# Fitting a helical minibinder to YhcF

The surface covered by this 68-residue minibinder was a largely hydrophobic patch of helices, edged with charged side chains, on YhcF, an uncharacterized HTH-type transcriptional regulator from Bacillus subtilis. None of these binders was made or assayed, and all structures and outcomes are computed.

Target sequence: MDNQFQSSKPIYLQIADQIFYRLVRKELLPGDKLPSVREMAIQTKVNPNTIQRTYSEMERLGIVETRRGQGTFIAEKAEIVDELKDKLTREVLEGFVKQMKELGLTKEEMLEGIKTFTEGG

Starting binder: SSPAARVLMEGLARLIRQYLLLFGPNPERRAAKLGVEPGEEGVEPSEEERREAAERLARMLEEYAREQ

Backbone model:
């Protein structure tokens, strides 16, 4: 079960994250055209309204631009990849901290261990 | 050498591997840059690349933990 430790995340955000990972991996590039809402709904087997929500959220974040009559495109922002890396990294760290707390580690134990890990090698 | 320390170290090692898989050198992309086949040489992250990832993750994790 991949990623099952993040069980409460809305589907529209999970689809957005998949697109973000493709951008970070350079499988999608700034300026690329995304599939239409209908096409993406077919590809993901998700309700078109959910895809609309996904694209709207990505536009709110500045990751895509909707051009009326032409579709939705990855934004040409110079900092888009770095912003996405930070966002996705923070989400991975959030999951890690939650998992460690569930295993009984305190905040202080985590901070001390991280410090030791980086200082000792 | 406590059970908690072992769990933490294993978790940190996994976290660094996950970070490098997502944002570090891609074996296929790195091999293409070097002009070789992906499986012909060690395209794995160098020791320096792992250390840089660990330091970046440690800083971000400290910031996140303090905010909690």
């Amino acid at each position: 079960m991949d990623n099952q430790f993040q069980s409460s995340k809305p589907i529209y955000l999970q689809i957005a994250d998949q697109i973000f990972y493709r951008l970070v991996r350079k499988e999608l590039l700034p300026g690329d055209k995304l599939p239409s809402v209908r096409e993406m709904a077919i590809q993901t087997k998700v309700n078109p309204n959910t895809i609309q929500r996904t694209y709207s959220e990505m536009e709110r974040l500045g990751i895509v631009e909707t051009r009326r009559g032409q579709g939705t495109f990855i934004a040409e922002k110079a900092e888009i990849v770095d912003e996405l890396k930070d966002k996705l990294t923070r989400e991975v760290l959030e999951g890690f901290v939650k998992q460690m707390k569930e295993l009984g580690l305190t905040k202080e134990e985590m901070l001390e261990g991280i410090k030791t890990f980086t200082e000792g090698g | 050498s406590s059970p908690a320390a072992r769990v933490l170290m294993e978790g940190l090692a996994r976290l660094i591997r996950q970070y490098l898989l997502l944002f570090g050198p891609n074996p296929e992309r790195r091999a293409a840059k070097l002009g070789v086949e992906p499986g012909e040489e060690g395209v794995e992250p160098s020791e320096e690349e792992r250390r840089e990832a660990a330091e970046r993750l440690a800083r971000m994790l400290e910031e996140y933990a303090r905010e909690q």

From the binder's first helix, L8, M9 and L12 together covered target F96, M100, I114 and F117, while L22 and F23 reached target Y21 and K85. From the third helix, M60, L61 and Y64 lay across target L93 and V97. Each trial mutated the parent sequence, meaning the best binder up to that point, and was judged against it.

## Trial 1

A to W at position 58, with Q to E at position 68, was disfavored by the calculation, and both were dropped. Binder A58 had only grazed target I114 and T118, and binder Q68 target K101 and K107. The variant could not be placed reliably on the target, so its contacts offered no explanation.

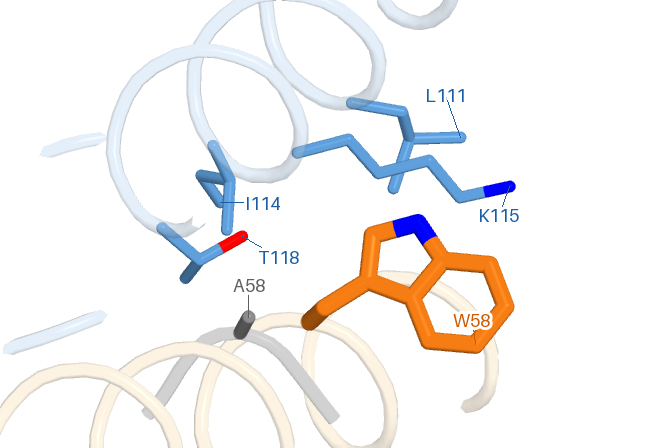
A to W at position 58 near target I114 and T118, with the old side chain gray, the new one orange and target residues blue. Only one of the repeated predictions is pictured each time, with dashes for its possible hydrogen bonds; the discussion ignores those that don't recur across predictions.

## Trial 2

L to M at position 8, R to K at 14, L to V at 22 and A to R at 54 left predicted binding about level and were not kept. Binder M8 and V22 retained their predecessors' partners, and position 14 still had none. Binder R54 added a hydrogen bond to the backbone of target F117, without net benefit.

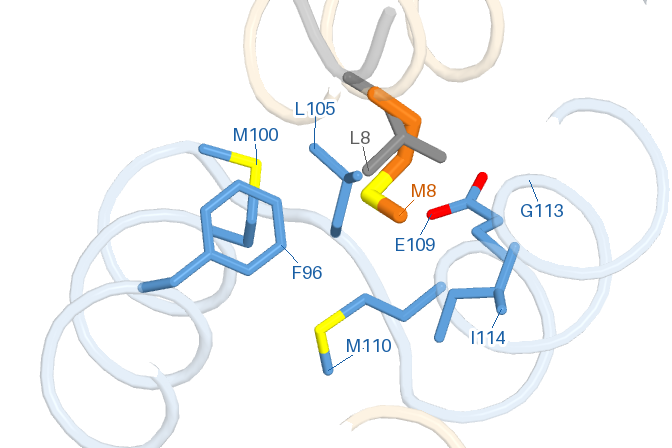
L to M at position 8 among target F96, M100, L105 and M110.

## Trial 3

N to S at position 26 and A to L at position 65 were predicted to strengthen binding and entered the parent sequence. Where binder A65 had met only target L111, the leucine also reached V97 and M110 and made a backbone hydrogen bond to K107. In the binder's loop, S26 merely brushed target E27. Fuller hydrophobic packing seemed the likelier cause, although neither mutation was tried alone.

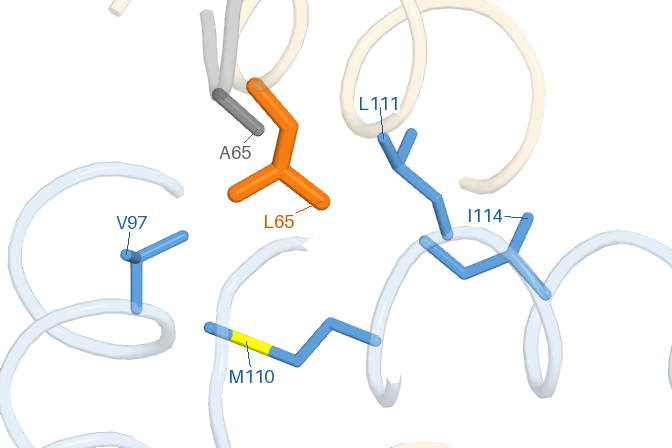
A to L at position 65 beside target V97, M110 and L111.

## Trial 4

With L to A at position 15, I to F at 16, L to I at 22 and G to F at 24, the variant outperformed the parent sequence in silico and replaced it. Binder I22 kept target Y21 and added K85, L88 and T89, while the backbone hydrogen bond to target R25 passed from position 22 to 24. Binder F16 stayed on target F117, and the small A15 largely withdrew from target F96. Broader packing at the end of the first helix may have helped, but the four effects could not be separated.

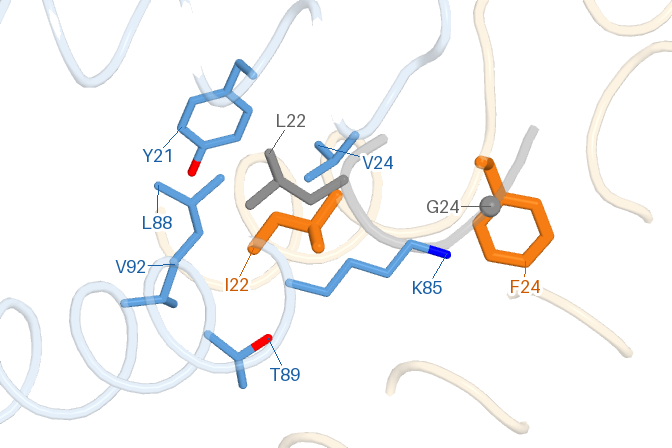
L to I at position 22 and G to F at 24 near target Y21, K85 and L88, with the old binder laid onto the new pose.

## Trial 5

R to A at position 29 and K to E at position 33, both in the second helix, were slightly favored by the calculation and carried forward. Binder A29 still rested on target K26 but lacked the arginine's hydrogen bond to its backbone. Position 33, previously unengaged, formed a salt bridge with that lysine. Replacing a like charge with an opposite one plausibly outweighed the lost bond.

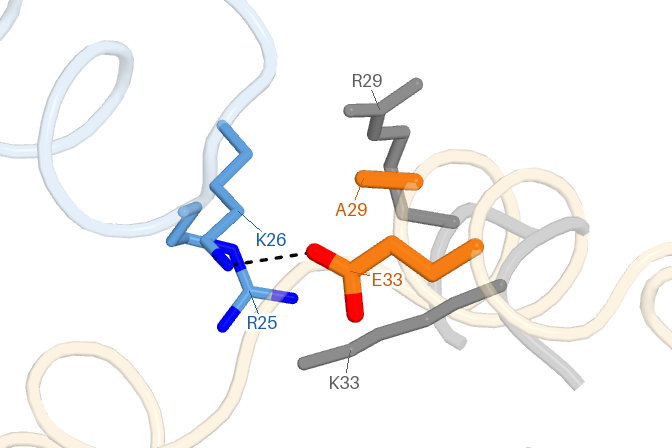
R to A at position 29 and K to E at 33 beside target R25 and K26.

## Trial 6

M to F at position 9 and E to W at position 62 made little computed difference, so the parent sequence stood. Binder F9 lost the methionine's contacts with target G113, T116 and F117, whereas W62 added target K115 to L111 and I114. Loss and gain may have cancelled.

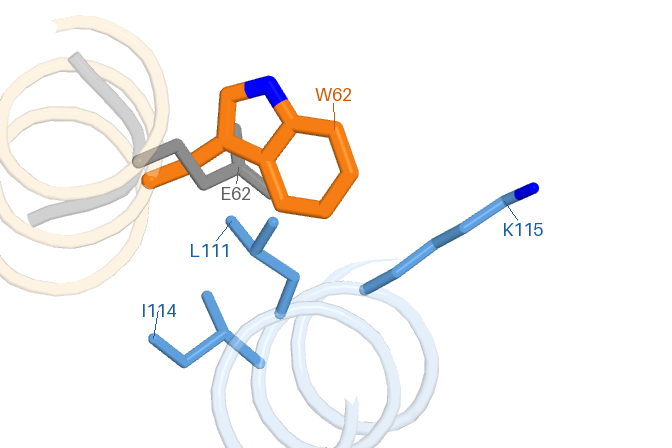
E to W at position 62 against target L111, I114 and K115.

## Trial 7

V to L at position 7, L to E at 20, I to W at 22 and E to W at 62 were together expected neither to help nor to hurt, and were set aside. Binder L7 traded target M100 for L103 and L105, and binder E20 found no lasting partner. Both tryptophans preserved the existing packing, with W22 adding target T89, which suggested room for bulk but little need for it.

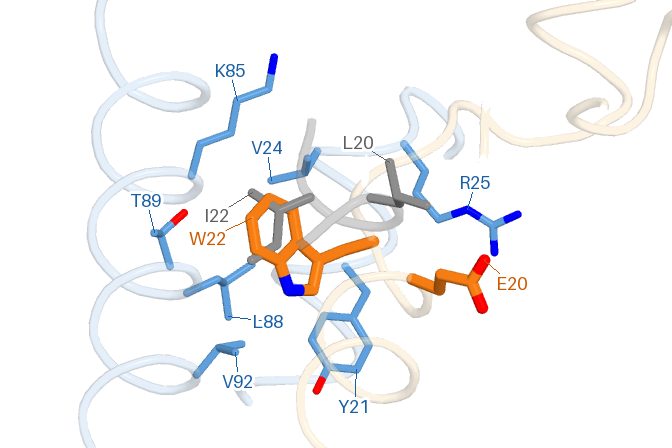
I to W at position 22 and L to E at 20 near target Y21, R25, K85 and T89.

## Trial 8

The calculation was indifferent to L to Y at position 12 with P to D at position 25, and neither was retained. Binder Y12 extended its contacts to target M100 and G113, and binder D25 formed a salt bridge with target K26. However, binder L8 lost target F96 and M110, so the larger ring may simply have redistributed the packing.

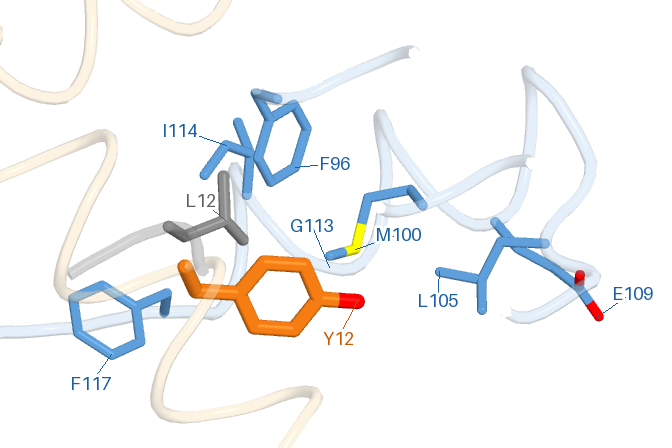
L to Y at position 12 among target F96, M100, I114 and F117.

## Trial 9

E to R at position 55 and A to R at position 58 roughly matched the parent sequence in silico and did not replace it. Binder R58 lay along target I114 and F117 and hydrogen-bonded to the latter's backbone. Perhaps offsetting this, binder M9 lost target F117, and position 55 lost its faint contact with target T118.

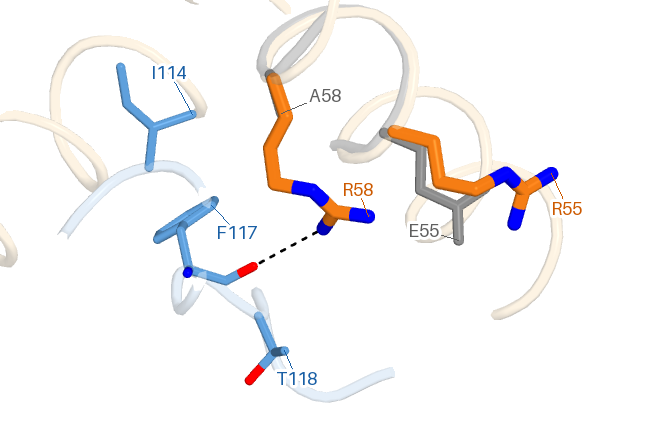
A to R at position 58 and E to R at 55 near target I114, F117 and T118.

## Trial 10

R to E at position 17 and L to E at position 21 had no clear effect on predicted binding and were discarded. Position 17 stayed free of the target. Binder E21 kept the leucine's packing with target Y21 and R25 and its backbone hydrogen bond to the latter, so these contacts apparently did not require leucine.

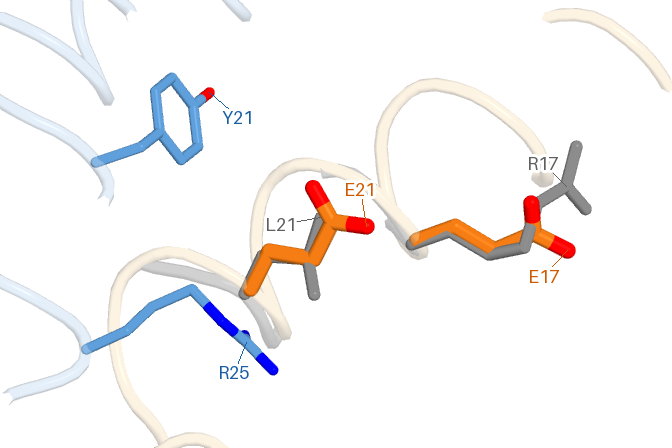
L to E at position 21 and R to E at 17 with target Y21 and R25.

## Trial 11

P to Y at position 25 and E to A at position 33 were predicted to weaken binding and were rejected. Binder Y25 touched target R25 as well as K26, but alanine at 33 could not sustain the salt bridge to that lysine. The missing charge pair was a plausible cause, though the tyrosine could also have contributed.

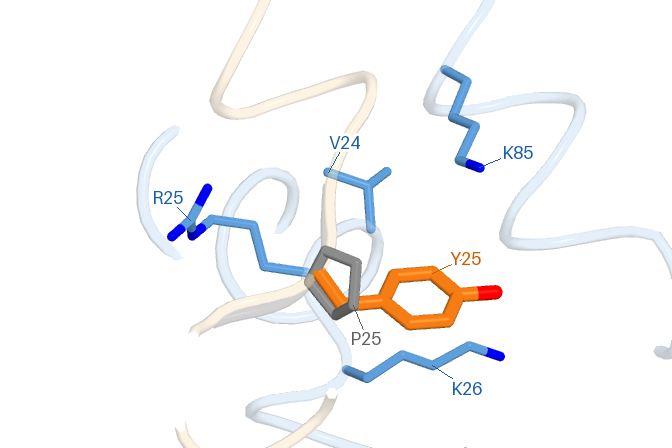
P to Y at position 25 beside target R25 and K26.

## Trial 12

A variant carrying L to E at position 12 and F to W at position 23 underperformed in silico, leaving the parent sequence in place. Binder E12 lost target I114 and set a carboxylate against target F96 and F117, where shedding water was probably costly. Binder M9 lost packing too, and E33 its salt bridge. Binder W23, like the phenylalanine, only skimmed target K85, making the glutamate the likelier, though unproven, cause.

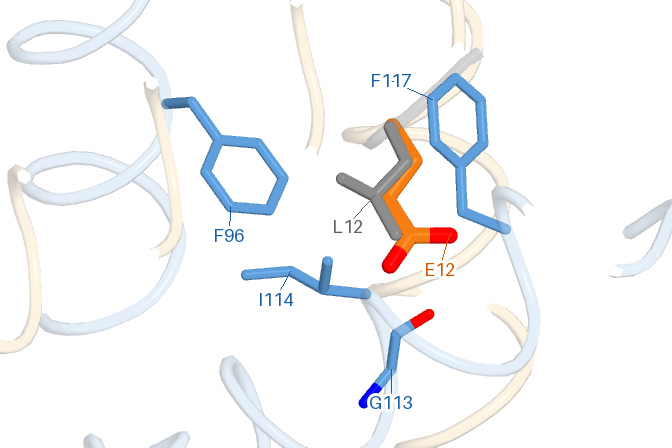
L to E at position 12 among target F96, I114 and F117.

## Trial 13

Q to R at position 18, Y to F at 19, S to T at 46 and L to F at 57 were neutral in the calculation and went no further. Positions 18 and 19 kept target V92 and T89, respectively, and 46 remained unengaged. Binder F57 gained packing with target L93 and F117 while binder M60 lost target L93, possibly an even exchange.

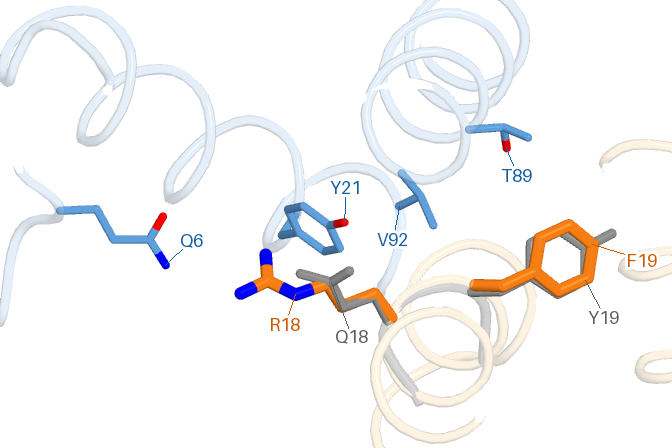
Q to R at position 18 and Y to F at 19 near target Y21, T89 and V92.

## Trial 14

After L to V at position 21 and P to D at position 25, modelled binding was essentially unchanged, and the parent sequence was retained. Binder V21 reproduced the leucine's contacts. Binder D25 again paired with target K26, but with binder E33 already serving that lysine, a second acid may have been redundant.

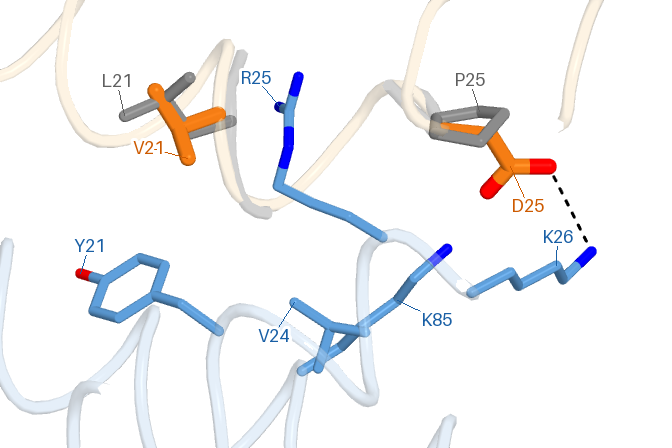
L to V at position 21 and P to D at 25 beside target Y21, R25 and K26.

## Trial 15

F to H at position 23 and A to L at position 54 were expected to help slightly, and both were adopted. Each old side chain had made only glancing contact. Binder H23 now leaned on target K85 and hydrogen-bonded to T89, while binder L54 settled against target F117 and T118. A polar ring seemed to suit the first site and a longer hydrophobic chain the second, but their shares were unresolved.

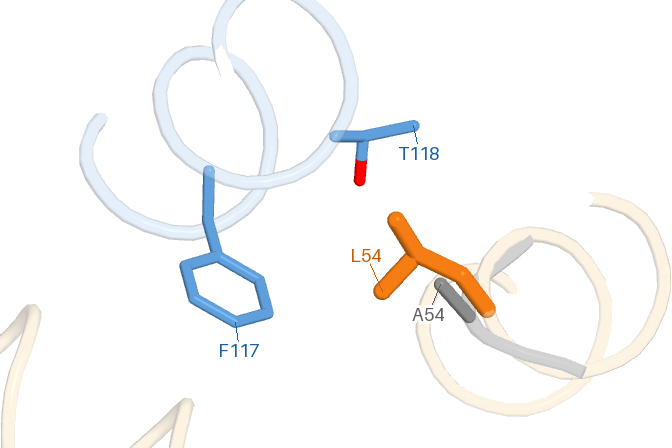
A to L at position 54 against target F117 and T118.

## Trial 16

G to K at position 11 and L to V at position 65 performed much like the parent sequence in silico and were not taken up. Binder K11 stretched along target F96, Q99 and M100, where glycine had offered little surface. Binder V65 kept target M110 and L111 but lost V97 and the hydrogen bond to K107, perhaps balancing any gain.

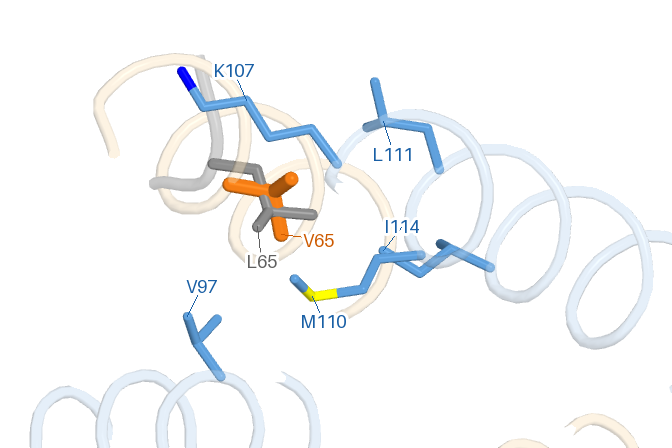
L to V at position 65 near target V97, K107, M110 and L111.

## Trial 17

Q to V at position 18 and L to Y at position 21 were neither favored nor disfavored by the calculation, so the parent sequence stayed. Binder V18 added target Y21 to its contact with V92. The new tyrosine made the same contacts as leucine, glutamate and valine had, suggesting that side-chain identity mattered little there.

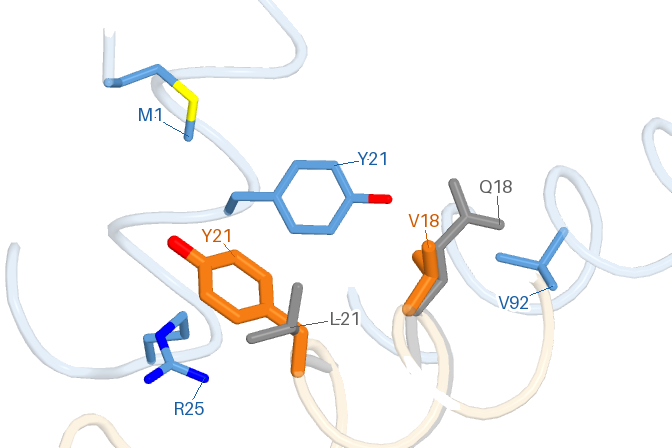
L to Y at position 21 and Q to V at 18 near target Y21, R25 and V92.

## What YhcF asks of a binder

The best design came from trial 15 and also carried the mutations of trials 3, 4 and 5. It far outperformed the starting binder in silico, and its interface was predicted with confidence.

Final binder: SSPAARVLMEGLARAFRQYLLIHFPSPEARAAELGVEPGEEGVEPSEEERREALERLARMLEEYLREQ

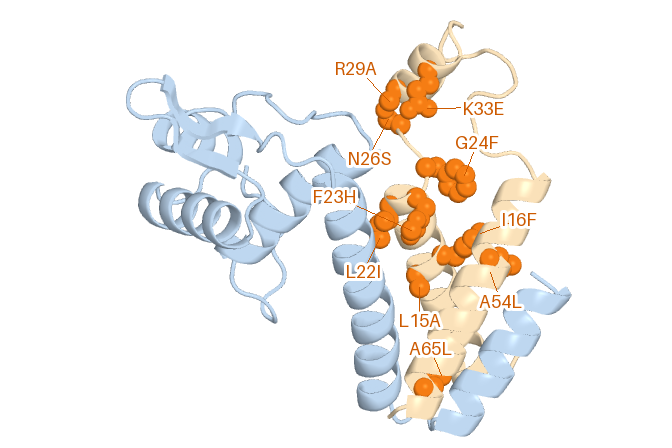
The final complex, with the target pale blue, the binder pale orange and side chains that differ from the start as orange spheres.

The predictions favor a hydrophobic center, with binder L8, M9, L12, F16 and L61 covering the patch around target F96, M100, I114 and F117. Leucines at 54 and 65 extended that cover toward target T118 and V97. At the rim, the favored designs had a hydrophobic residue at 22 against target Y21 and L88, a hydrogen-bonding histidine at 23 for target T89, and an acid at 33 for target K26. Because mutations came in groups, these individual preferences are inferences.

The calculations argue against combinations that put an acid at position 12, remove the acid at 33, or pair tryptophan at 58 with glutamate at 68. Position 21 tolerated varied chemistry, and variants with extra bulk at 12, 22 or 62 brought no predicted gain in binding.